Editing a nanobody against an archaeal nascent polypeptide-associated complex protein

The target was the nascent polypeptide-associated complex protein of a Candidatus Woesearchaeota archaeon: MFGLKIKDMMKAMQKLGIKQEKVDSEEVVISCKDKDIVIKNPDVVIVDFQGQKVFQISGVIEERKKIGISDEDVSLVAEKAGVSEEKAREALEEAGGDIAKALLKLEKGE

The starting nanobody, numbered sequentially along its chain, was: QVQLQESGGGLVQAGGSLRLSCAASGTIYGINVMGWYRQAPGKERELVASILGGVLTGYADSVKGRFTISRDNAKNTVYLQMNSLKPEDTAVYYCAVLFFAASPSEENELYWGQGTQVTVSS

A model of the two together, with the target as the first chain:
Amino acid sequence: MFGLKIKDMMKAMQKLGIKQEKVDSEEVVISCKDKDIVIKNPDVVIVDFQGQKVFQISGVIEERKKIGISDEDVSLVAEKAGVSEEKAREALEEAGGDIAKALLKLEKGE
Amino acid sequence: QVQLQESGGGLVQAGGSLRLSCAASGTIYGINVMGWYRQAPGKERELVASILGGVLTGYADSVKGRFTISRDNAKNTVYLQMNSLKPEDTAVYYCAVLFFAASPSEENELYWGQGTQVTVSS
Repeated sequence: MFGLKIKDMMKAMQKLGIKQEKVDSEEVVISCKDKDIVIKNPDVVIVDFQGQKVFQISGVIEERKKIGISDEDVSLVAEKAGVSEEKAREALEEAGGDIAKALLKLEKGE
Repeated sequence: QVQLQESGGGLVQAGGSLRLSCAASGTIYGINVMGWYRQAPGKERELVASILGGVLTGYADSVKGRFTISRDNAKNTVYLQMNSLKPEDTAVYYCAVLFFAASPSEENELYWGQGTQVTVSS
């Protein structure tokens, strides 16, 4: 045998705990302080090296601004409006983080 | 395309040390595993050591504690420090790189060096 083919090399590497994993992913989000970096329909490859996973991610990159909404704001809106924290967060996101506008939206039943 | 060139082989007495180098020419992209393989006469080529990202390393049991793989990513060069050499380590040593495809429709790519002889005399 004069050399290893990819299949044989992958088997040898797997004996050392090195393996490739494939994941079907609809979206990858990298959450930063002031923005999200979003890759829709990405190609994602995982190499597991003895329990440590390394990701290779490729696709079309988009950026989205973050709205500065704290958990404290969500709890406040939920309590005052009598709604779930999920609904309070949705209202705050629609109101651009403005508590008064979020409460007004929830009062109108939006 | 990638070309790999090994150096640093030679003749050494048992208990001695050698340092192999493998320089990659061409473009190194994406996630990849570089490694050292060896083939003794009449035997199959076997994996000795692998490295990912300059810090994640793996070794065959037969060389653990004696061999150290390292990588200089700026030079695209991988090294194998071989200490406490035994006659059983006599082989042609090959460098290889496996590139993991960025897309499911693409195949992984494998490149081999030409090999460097290591001979350990008793």

Every structure and outcome here was computed, and none was measured in an assay.

The first trial made the binder edits L56P and F100L, and predicted binding became far looser. In CDR2, L56 had rested against target F49 and Q52, while F100 in CDR3 had met target M10, Q20 and V47. The variant could not be placed reliably, and either edit might have been responsible.

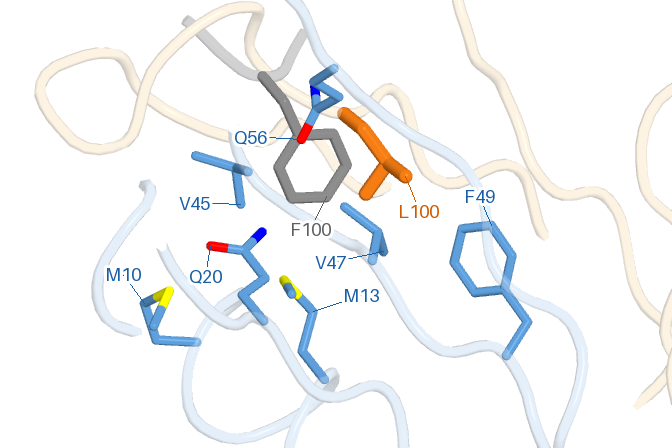
F100L near target M10, Q20 and V47, with the old side chain gray, the new one orange and target residues blue. Dashes in these pictures mark polar contacts in a single prediction; the text follows the consensus of the predictions, so the two can differ.

Our model estimated that the next pair, P104W and N108E in CDR3, greatly diminished binding. P104 had touched target D43, and N108 had hydrogen-bonded to target Q20. No dependable complex emerged, perhaps because the loop lost proline's rigidity or asparagine's hydrogen-bond donor.

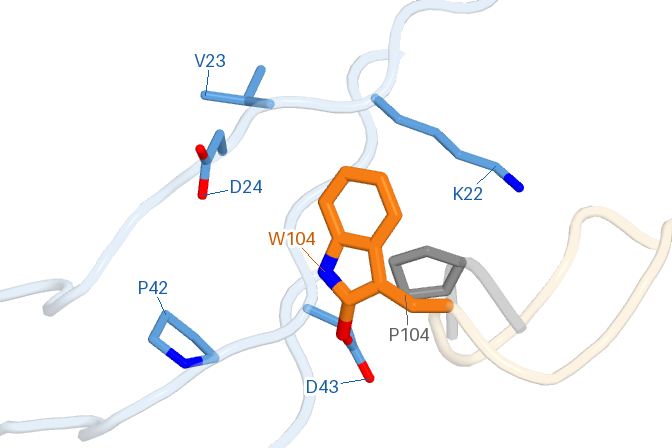
P104W near target K22 and D43.

With I51L and L52M in CDR2, predicted affinity held about level. Position 51 only grazed target F49 either way. Methionine at 52 kept leucine's contacts with target F49 and V54 and also reached V47, with no evident benefit. The starting nanobody remained the best design so far.

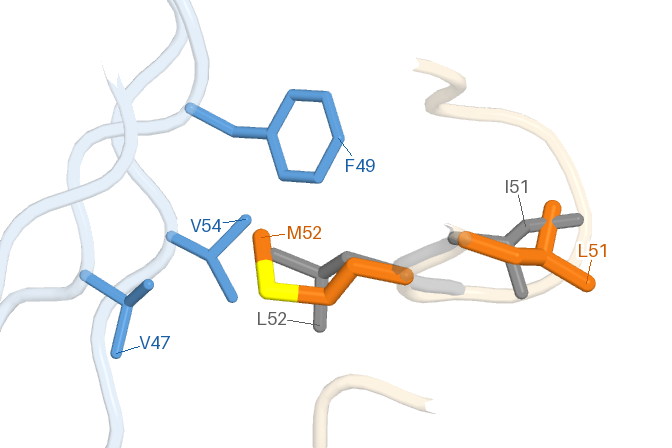
L52M and I51L near target V47, F49 and V54.

The G58A and F100Y variant was predicted to bind better, and both edits were carried forward. In CDR2, alanine's methyl group turned glycine's glancing contacts with target L16 and F49 into real packing. Tyrosine kept an aromatic ring against target Q20 and V47, though it lost M10. The extra nonpolar contact at 58 may have helped, but neither edit was tested alone.

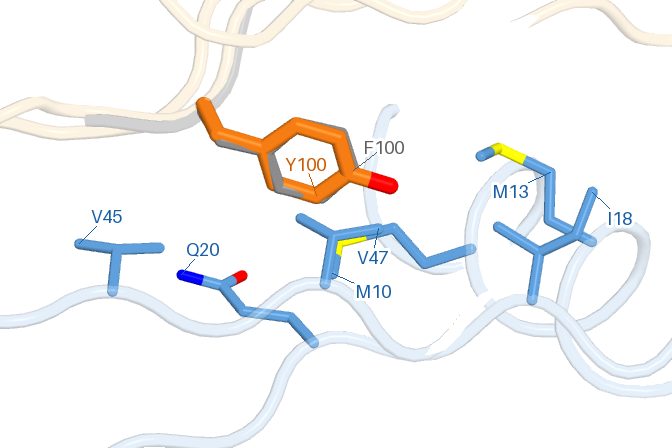
F100Y near target M10, Q20 and V47.

Next came L52V and E109R, which our model expected to bind much less strongly. L52 had lain against target F49 and V54, while E109 in CDR3 had only brushed target I6. The variant's position was uncertain. Valine may have been too short for that hydrophobic patch, or the charge reversal may have unsettled CDR3.

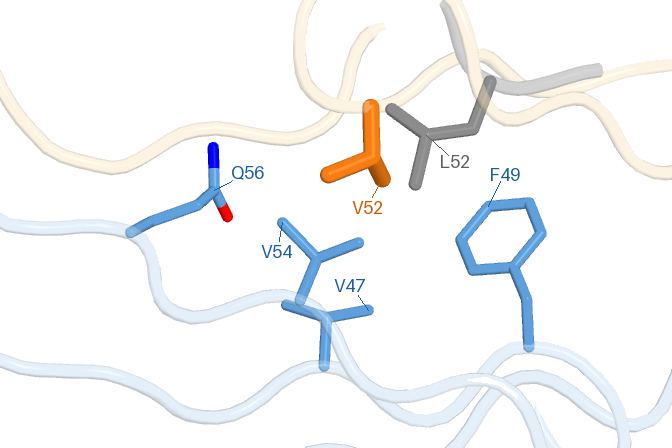
L52V near target F49 and V54.

Once V33W and P104L were introduced, the modelled binder held the target far more loosely and had no trustworthy placement. V33 in CDR1 had sat against target M13, where tryptophan may have been too bulky. P104, by then touching target K22 and D43, offered another possible cause.

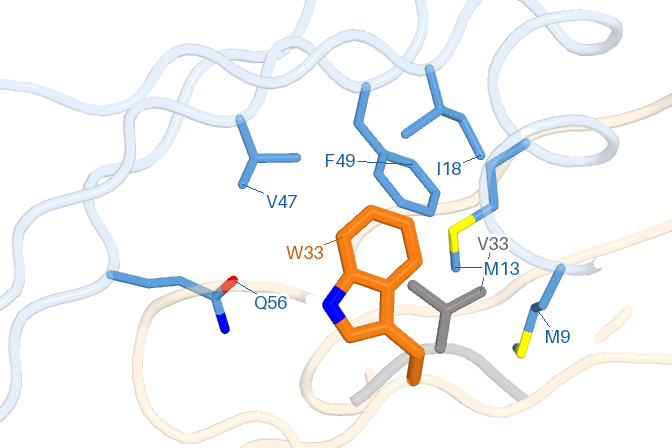
V33W near target M9, M13 and I18.

Our model estimated that T57G and A101V sharply reduced binding. T57 in CDR2 had only skimmed target F49 and Q50, and A101 in CDR3 had skimmed target V45 and Q56. Such light contacts did not explain why no credible complex formed, though glycine's flexibility or valine's branching could have altered a loop.

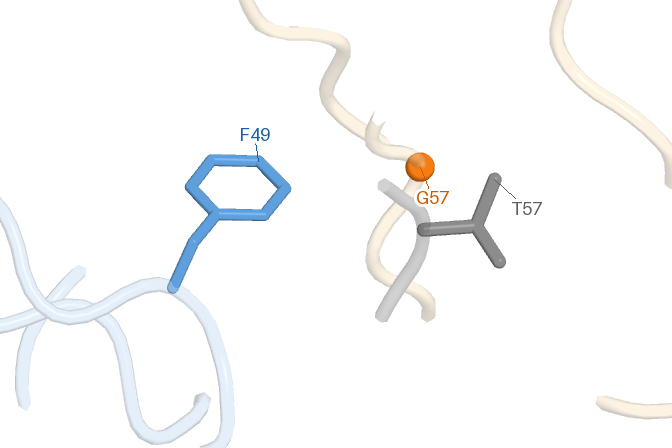
T57G near target F49.

As a result of S50D and Y100D, predicted affinity fell steeply. S50 in CDR2 had been at the fringe of target I18 and F49, and Y100 had covered target Q20 and V47. The variant found no reliable position. Both edits put a negative charge beside nonpolar side chains, where shedding water would probably be costly.

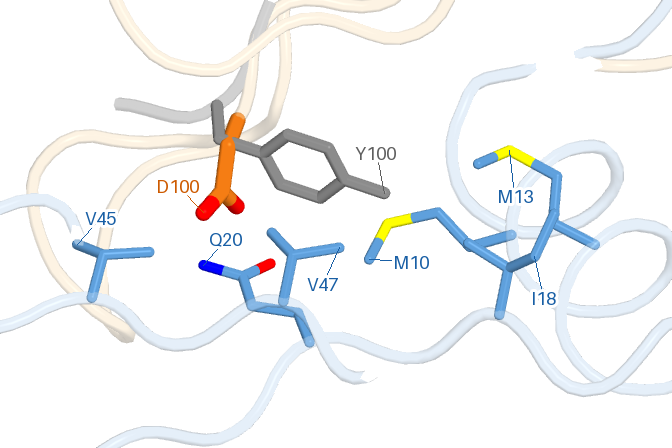
Y100D, laid onto the earlier design's pose, near target Q20 and V47.

The variant with Y29R in CDR1 and V55R in CDR2 was predicted to bind better, and it became the best design so far. Neither position made lasting contact with the target, before or after. Elsewhere, binder S103 came to rest against target D43. An indirect effect on loop shape or overall charge was possible, but the contacts left the gain unexplained.

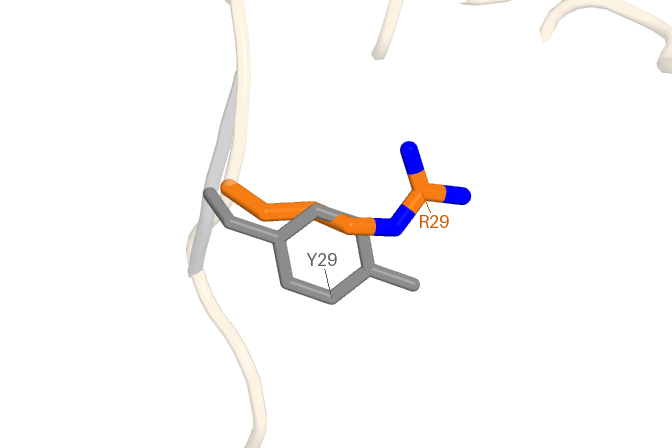
Y29R, with no target residue close enough to be drawn.

I31M and S103F together were expected to bind much less strongly. In CDR1, I31 had lain across target V47, V54, F55 and Q56, with a backbone hydrogen bond to Q56. Methionine lost both that bond and F55. In CDR3, phenylalanine at 103 met target S58 in place of D43.

Other contacts shifted as well. Binder V33 and S50 gained target F49, binder A58 traded target L16 for I18, and binder W112 lost target M9. This suggested that the nanobody had settled into a poorer fit.

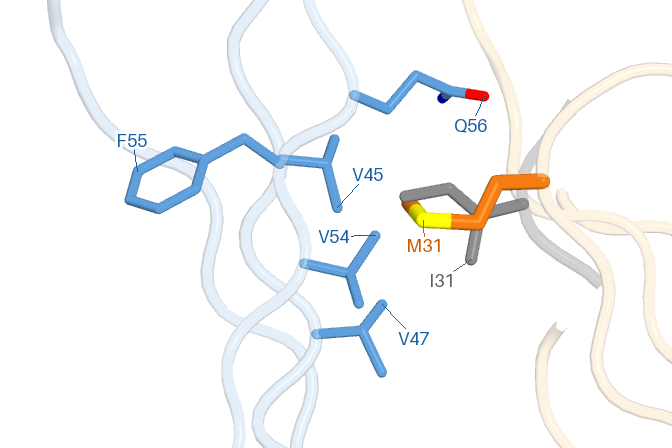
I31M near target V47, V54, F55 and Q56.

With S50N alone, the modelled binder held the target about as before. Asparagine made firm contact with target I18, which serine had only grazed, but binder W112 lost its hydrogen bond to the backbone of target L4. The two effects may have cancelled, and the edit was not kept.

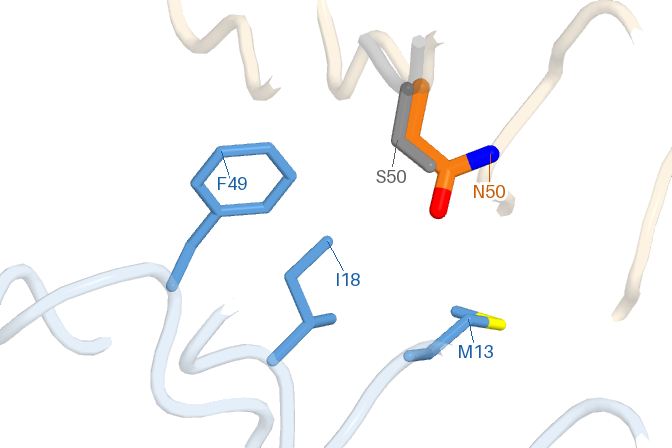
S50N near target I18 and F49.

Our model estimated that Y100M greatly weakened binding. Methionine still touched target Q20 and V47, and binder L98 even gained contact with target M9, so the contacts alone did not account for the drop. A flat, rigid ring probably filled this site better than a flexible chain.

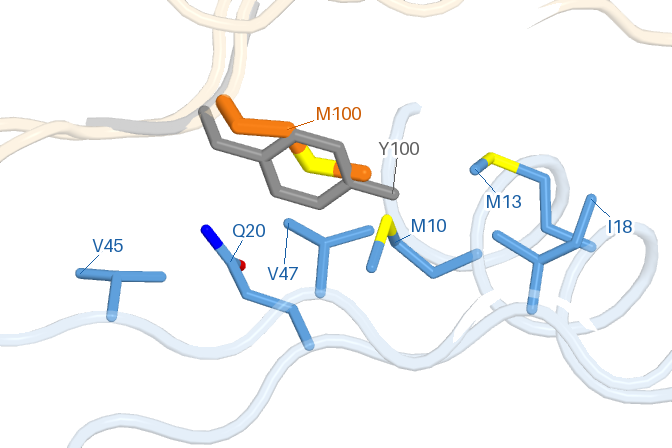
Y100M near target Q20 and V47.

With Y100L, predicted affinity dropped steeply. Where tyrosine had met target Q20 and V47, leucine gave no convincing complex. Since phenylalanine and tyrosine had both supported an interface, while every variant with leucine, methionine or aspartate here fared much worse, the site appeared to need an aromatic ring beyond simple hydrophobicity.

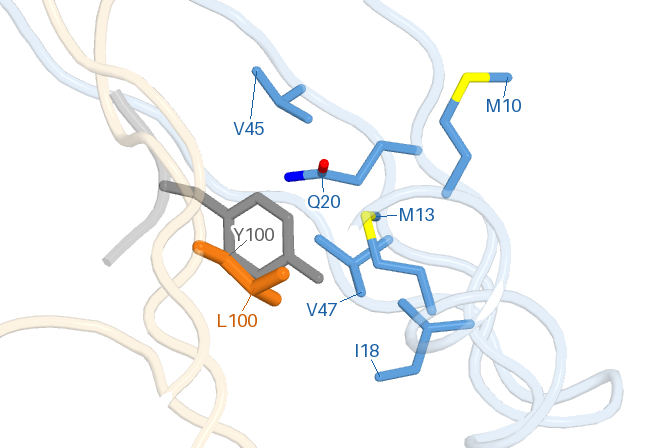
Y100L near target Q20 and V47.

The G30V and E109D variant was predicted to bind far worse, and its placement was unreliable. G30 in CDR1 had lightly touched target Q56, and E109 had lightly touched target I6. Those contacts explained little, although glycine may have allowed a backbone shape that its neighbor I31 needed.

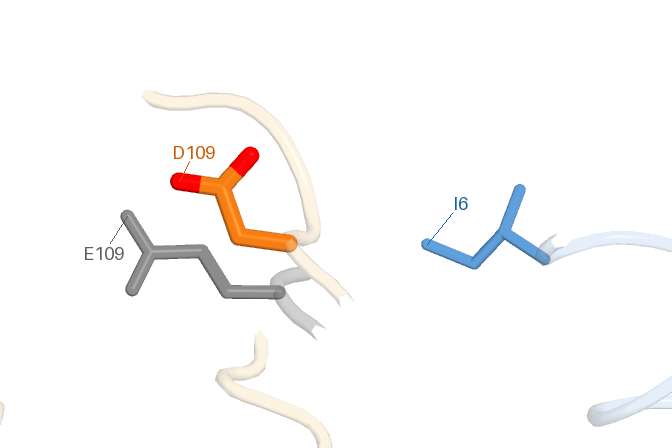
E109D near target I6.

V33K and A102N were expected to make binding much weaker. V33 had been nestled against target M13, while A102 in CDR3 had lain just within reach of target D43, V45, Q56 and S58. No dependable complex resulted. Lysine's charge may have suited the methionine poorly, or asparagine may have crowded the target's strands.

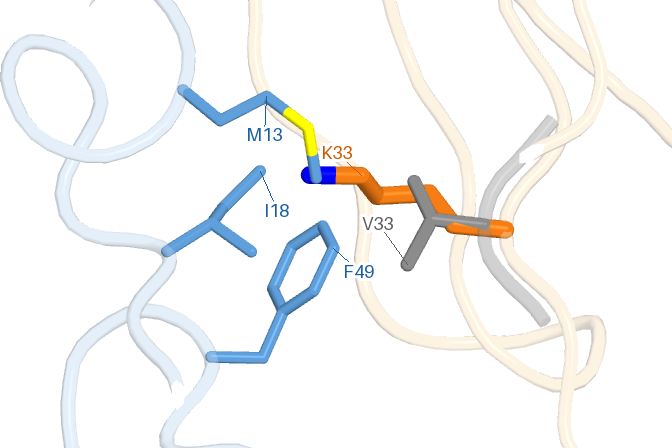
V33K, laid onto the earlier design's pose, near target M13, I18 and F49.

Once L110N was made in CDR3, the modelled binder held the target more tightly, and the edit was kept. Asparagine preserved leucine's contacts with target I6 and M9 and added a hydrogen bond to the backbone of target L4. Binder L98 also gained contact with target M9 and M10. This lone edit earned the credit, probably because its amide paired with an available backbone group without sacrificing packing.

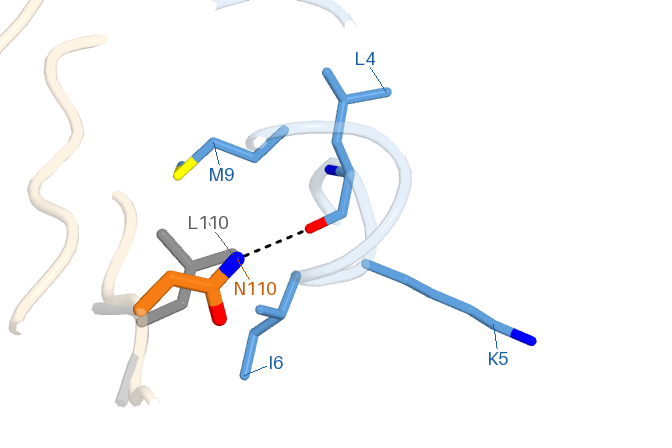
L110N near target L4, I6 and M9.

That variant was the best overall. It carried Y29R, V55R, G58A, F100Y and L110N, had a confidently modelled interface, and was predicted to bind far better than the starting nanobody.

Its sequence was: QVQLQESGGGLVQAGGSLRLSCAASGTIRGINVMGWYRQAPGKERELVASILGGRLTAYADSVKGRFTISRDNAKNTVYLQMNSLKPEDTAVYYCAVLFYAASPSEENENYWGQGTQVTVSS

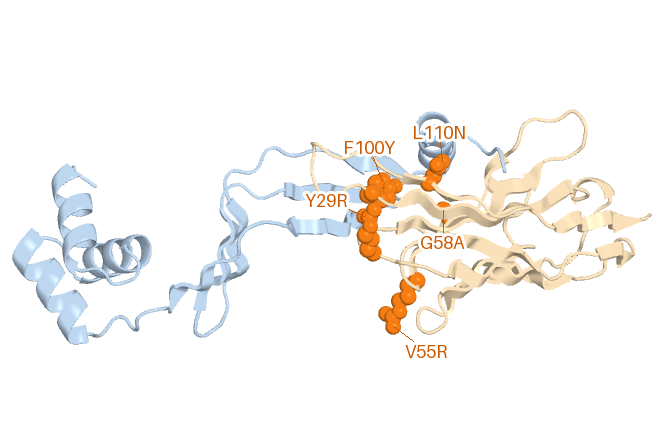
The whole final complex, with the target pale blue, the binder pale orange and the side chains that differ from the start as orange spheres.

Taken together, the predictions favored a largely hydrophobic grip on two parts of the target. Along its N-terminal loop and helix, target L4, M9, M10, M13 and L16 were covered by binder V33, Y37, L47, A58, L98 and W112. On its strands, target V47, F49 and V54 were met by binder I31, L52, L56, A58 and Y100. Hydrogen bonds ran from binder I31 to target Q56, from binder N108 to target Q20, and from binder N110 and W112 to the backbone of target L4.

The clearest preferences, from single edits, were an aromatic ring at binder position 100 and asparagine over leucine at 110. Paired edits more tentatively favored isoleucine at 31, a small nonpolar side chain at 33 and 58, leucine or methionine at 52, and arginines away from the interface at 29 and 55. The predictions argued against losing the ring at 100 and, less certainly, against putting charge beside the hydrophobic patches, adding bulk at binder positions 101 to 104, or replacing loop glycine and proline residues.